A phenylalanine, the first of an adjacent pair in a helix, marks one end of the binding site on this Caloramator hydrogenase maturation protease. The site also takes in loops, an exposed strand and further helices.

Target sequence: MSTKLIAIGNKLMGDDGIALIVADKIKEKLKDMNIEVIIGETDFDFCLDFIDKEDFIILLDSTHFNIEKGSITLLPLDSLYQSKNFFFSHSLSLLHYLLIYNIKGNFIGIEVENIDFTNRLSPSLYKNLDNICNNVLKIVKYIKADI

Starting minibinder: DDDGSPNVIKMHTEDDEYEIEVIALNDDDESELEITVKDEDELIEKAAAAASDDDADENVVMLLLLAFAIANGMDREEYRRLVERFSEELKRRQ

The binder's first strand pairs with the target's Ile72 and Leu74, while its second and third helices meet the target's Phe65, Phe86 and Phe87. All structures and binding effects here are computed predictions, not measurements. Each variant is compared with its parent, the best design so far, and swaps always refer to the binder.

## Positions 5, 70 and 72

Does S5R+I70L+N72R beat the parent, whose Ile70 packs against target Leu80 and Phe87, while Ser5 and Asn72 graze target Asn135 and Gln82?

No, it is predicted to bind worse. No reliable pose emerges, so the responsible swap cannot be identified.

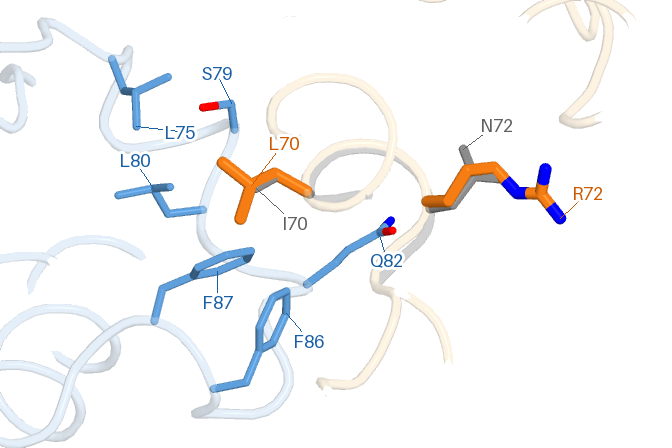
I70L+N72R overlaid on the parent's pose near target Leu80, Gln82 and Phe87, with old side chains gray, new ones orange and target residues blue. Only one of the repeated predictions is pictured each time, with dashes for its possible hydrogen bonds; some don't hold up in repeat predictions, and the text doesn't count them.

## Position 71

Is A71R, replacing a second-helix alanine that brushes target Gln82, affinity-enhancing, affinity-reducing or neutral?

It is predicted to reduce affinity, and its placement is uncertain. A long, charged side chain may fit poorly here.

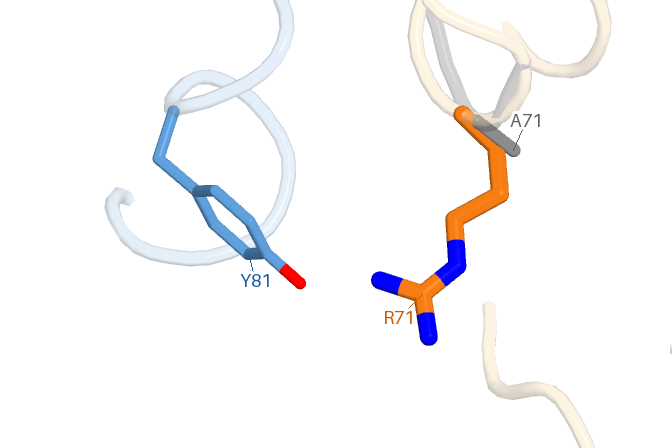
A71R overlaid on the parent's pose, with target Tyr81.

## Positions 66, 71, 74 and 76

Would L66V+A71S+M74E+R76E make a better or worse binder? Leu66 contacts target Phe65 and Phe87, and Arg76 lies against target Phe86, hydrogen-bonding to its backbone. Ala71 skims target Gln82, and Met74 skims target Lys84 and Phe86.

A worse one, by prediction, with no dependable pose. Shrinking leucine and adding acids may suit this aromatic patch poorly, though no swap is isolated.

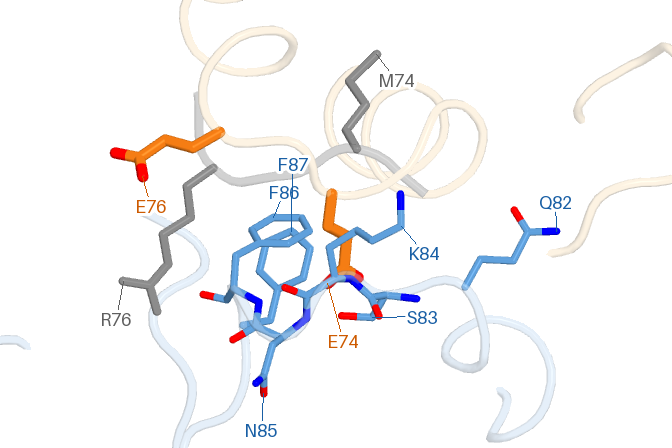
R76E+M74E overlaid on the parent's pose, beside target Gln82 through Phe87.

## Positions 3, 7, 73 and 79

Does D3A+N7Q+G73A+Y79W improve binding? Asp3 grazes target Asn135, Asn7 pairs with the target strand, Gly73's backbone hydrogen-bonds to target Lys84, and Tyr79 rests on target Phe86.

No, computed binding falls. Without a trustworthy pose, the cause remains open.

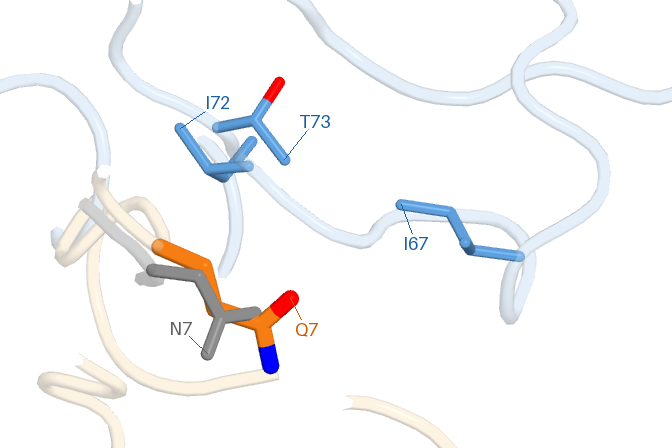
N7Q overlaid on the parent's pose, near target Ile67, Ile72 and Thr73.

## Positions 3, 11, 59 and 76

Is D3H+M11N+N59W+R76F better, worse or a tie? Met11 packs against target Ser79 and Arg76 against target Phe86. Asp3 lightly touches target Asn135, as Asn59 does target Ile67, Glu68 and Ser71.

Worse, in the prediction. The complex is too uncertain to interpret, and no individual swap can be blamed.

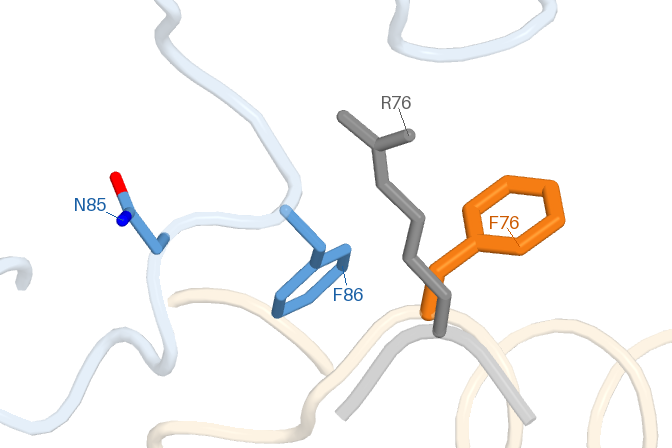
R76F overlaid on the parent's pose, beside target Asn85 and Phe86.

## Position 76

Does binding get better or worse with R76Y, replacing the third-helix arginine that meets target Phe86's ring and backbone?

Much better, the prediction says, and this becomes the parent. Tyr76 packs against Phe86 without the hydrogen bond. Elsewhere, binder Ile9 gains contact with target Thr73, and binder Asn59 packs against target Ile67 and bonds to Glu68's backbone. Pairing aromatic rings may seat the binder better; the earlier phenylalanine came with other swaps, so it offers no clean comparison.

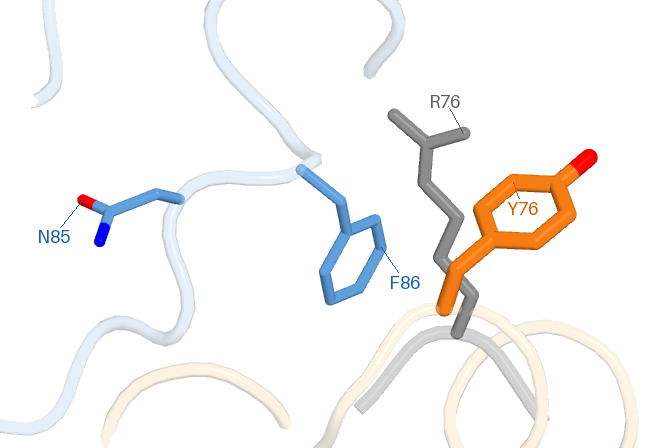
R76Y beside target Asn85 and Phe86.

## Position 75

Is it fair to say that D75T, at a loop aspartate skimming target Lys84 and Phe86, outdoes the parent?

No, predicted binding is far worse. Thr75 makes the same faint contacts and binder Lys10 regains a bond to target Tyr142, but binder Asn59 and Met62 lose contacts with target Ile67, Ser71 and Asn66. Aspartates often cap helices, so Asp75 may help position the helix that follows.

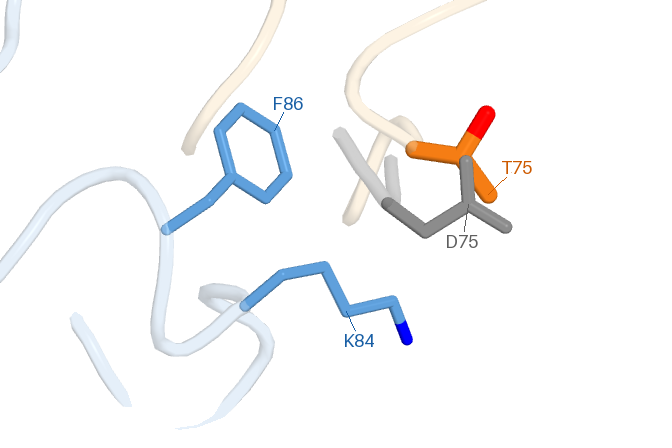
D75T near target Lys84 and Phe86.

## Position 9

How should I9V be classed for affinity, given that Ile9 packs against target Thr73 and Leu75 and pairs with Leu74's backbone?

As neutral in the prediction, so the parent stays. Val9 loses only the Thr73 contact. Both side chains are beta-branched and suit strands, which probably explains the tolerance.

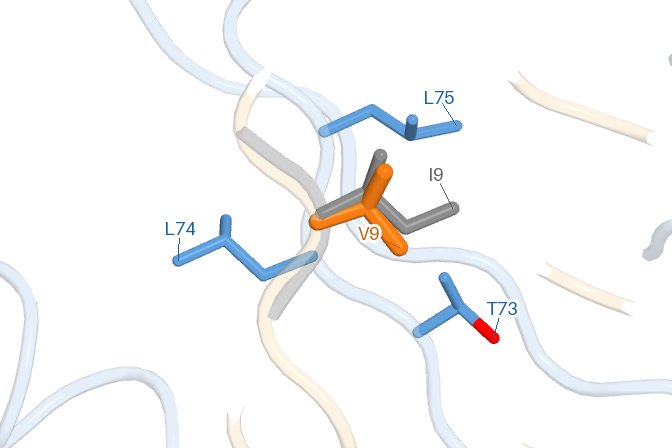
I9V against target Thr73, Leu74 and Leu75.

## Position 11

Would M11F, replacing the first-strand methionine against target Ser79, give a better or worse binder?

A much worse one is predicted, with no credible pose. A rigid ring may not fit where flexible methionine does.

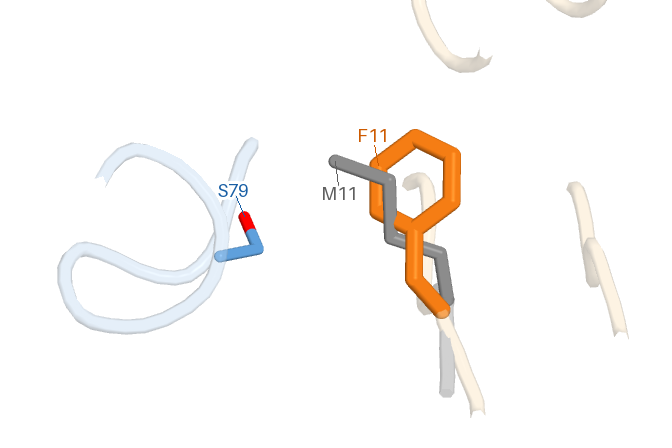
M11F overlaid on the parent's pose, by target Ser79.

## Positions 4, 9, 58 and 62

Does G4P+I9V+E58R+M62V raise binding? Gly4's backbone bonds to target Asn135, Ile9 lies along the target strand, Glu58 has no lasting contact, and Met62 rests on target Asn66.

Yes, predicted binding rises, and all these swaps carry forward. Pro4 keeps the bond and adds packing against target Glu68 and Ser71. Arg58 bonds to target Asn66's backbone, Val62 meets target Ile67, and Val9 behaves as before. Binder Asp3 gains a bond to target Asn131, while binder Ile70 leaves target Phe87. Since I9V alone was neutral, the other swaps probably supply the gain.

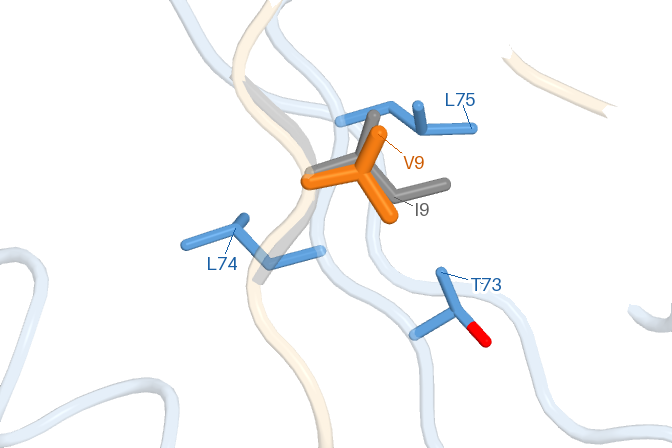
I9V alongside target Thr73, Leu74 and Leu75.

## Positions 4, 9, 59 and 75

Is P4K+V9P+N59M+D75N better, worse or tied? Pro4 and Asn59 both engage target Glu68 and Ser71, Val9 pairs with target Leu74, and Asp75 brushes target Phe86.

Far worse, as computed, and no convincing pose is found. Proline lacks the backbone hydrogen used in strand pairing, making V9P one plausible culprit.

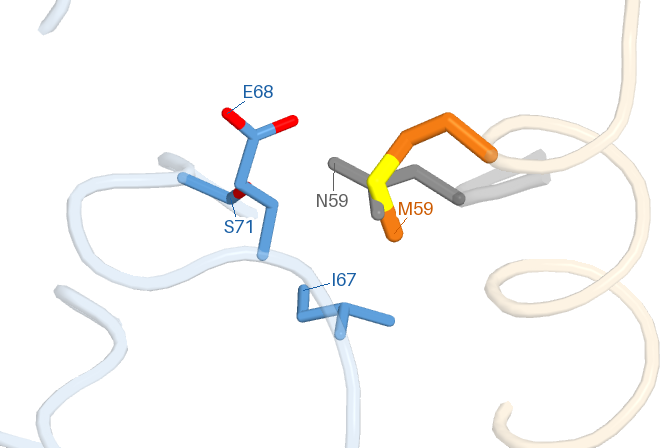
N59M overlaid on the parent's pose, near target Ile67, Glu68 and Ser71.

## Positions 23, 25 and 75

Which way does binding move with I23L+L25K+D75G? In the second strand, Leu25 packs against target Tyr142 and Ile23 grazes it, while Asp75 skims target Phe86.

Sharply down, the model predicts. None of the new residues holds a stable contact, and the pose shifts. Some packing is gained elsewhere, but binder Asp3 and Pro4 lose their bonds to target Asn131 and Asn135. Losing either leucine's hydrophobic contact or Asp75 could contribute.

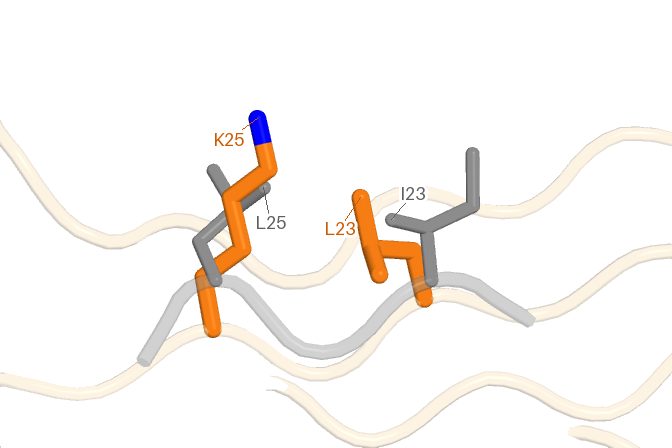
L25K+I23L, with the parent overlaid on the new pose and no target residue close enough to draw.

## Positions 2, 4, 25 and 26

Can we agree that D2E+P4E+L25I+N26I surpasses the parent? Asp2 has no lasting contact, Pro4 engages target Glu68, Ser71 and Asn135, Leu25 meets target Tyr142, and Asn26 brushes target Lys138.

No, it is expected to bind worse. The binder shifts, with its Ile23 and Ile25 now pairing with target Leu74 and Ile72, while the new glutamates only graze target Lys138. The second strand appears to take the first's place, seemingly a poorer arrangement.

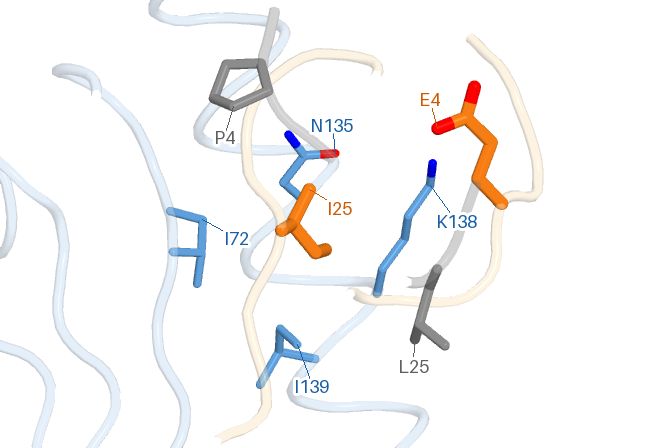
L25I+P4E near target Ile72, Asn135, Lys138 and Ile139, with the parent overlaid on the new pose.

## Position 9 again

Does V9Y, replacing the valine that pairs with target Leu74 and packs against Leu75, enhance, reduce or preserve affinity?

It greatly reduces predicted affinity. Tyr9 keeps the backbone bond but loses the packing, and binder Pro6, Met11 and Arg58 lose contacts too. The ring is probably too bulky for a spot that accepts valine or isoleucine.

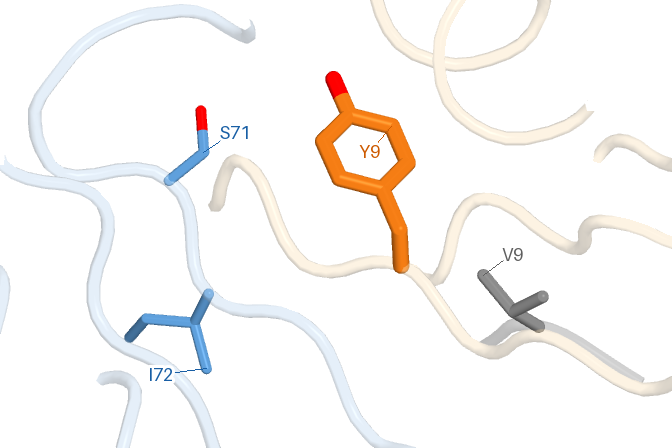
V9Y near target Ser71 and Ile72, with the parent overlaid on the new pose.

## Positions 3, 19 and 71

Would D3P+E19V+A71I yield a better or worse binder? Asp3 packs and hydrogen-bonds with target Asn131, Glu19 has no lasting contact, and Ala71 grazes target Gln82.

A better one, by prediction, and the swaps are kept. Pro3 retains only the packing, Val19 makes no stable contact, and Ile71 still grazes Gln82. These contacts do not explain the gain, though proline may stiffen the loop.

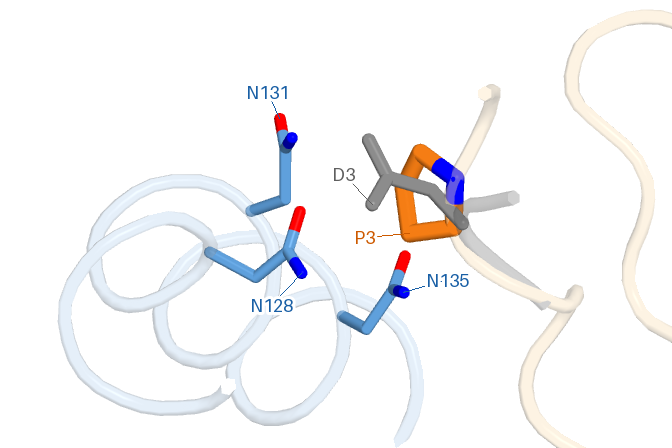
D3P near target Asn128, Asn131 and Asn135.

## What the predictions favor

The best design carries D3P+G4P+I9V+E19V+E58R+M62V+A71I+R76Y and is predicted to bind far better than the start, with a confidently modelled interface.

Final sequence: DDPPSPNVVKMHTEDDEYVIEVIALNDDDESELEITVKDEDELIEKAAAAASDDDADRNVVVLLLLAFAIINGMDYEEYRRLVERFSEELKRRQ

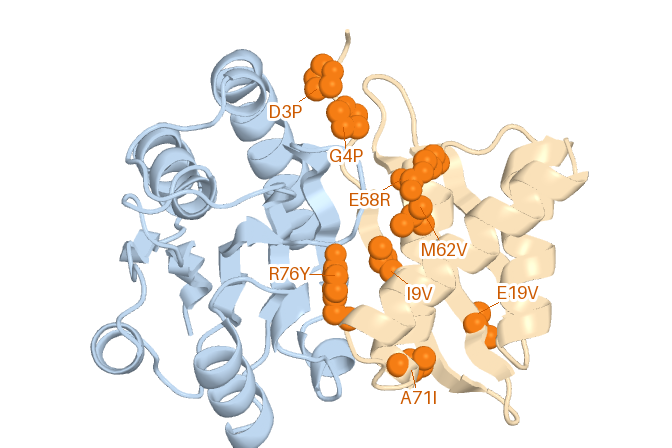
The final complex, with the target pale blue, the binder pale orange and changed side chains as orange spheres.

The predictions favor backbone pairing from binder positions 7 and 9 to target Ile72 and Leu74, with valine or isoleucine at 9 and methionine at 11. Binder Pro6, Val8 and Leu25 supply nonpolar packing around target Ile139 and Tyr142, and binder Asp27 forms a salt bridge with target Lys138.

Against target Phe86, tyrosine at 76 is the clearest predicted gain, with aspartate preferred at 75. Binder Leu66 and Tyr79 cover target Phe65 and Phe87, while binder Arg58 and Asn59 hydrogen-bond to the target's loop backbone. Prolines at 3 and 4 are supported only in combination with other swaps.

The predictions argue against tyrosine at 9, phenylalanine at 11, arginine at 71 and threonine at 75, each of which lowers computed binding on its own.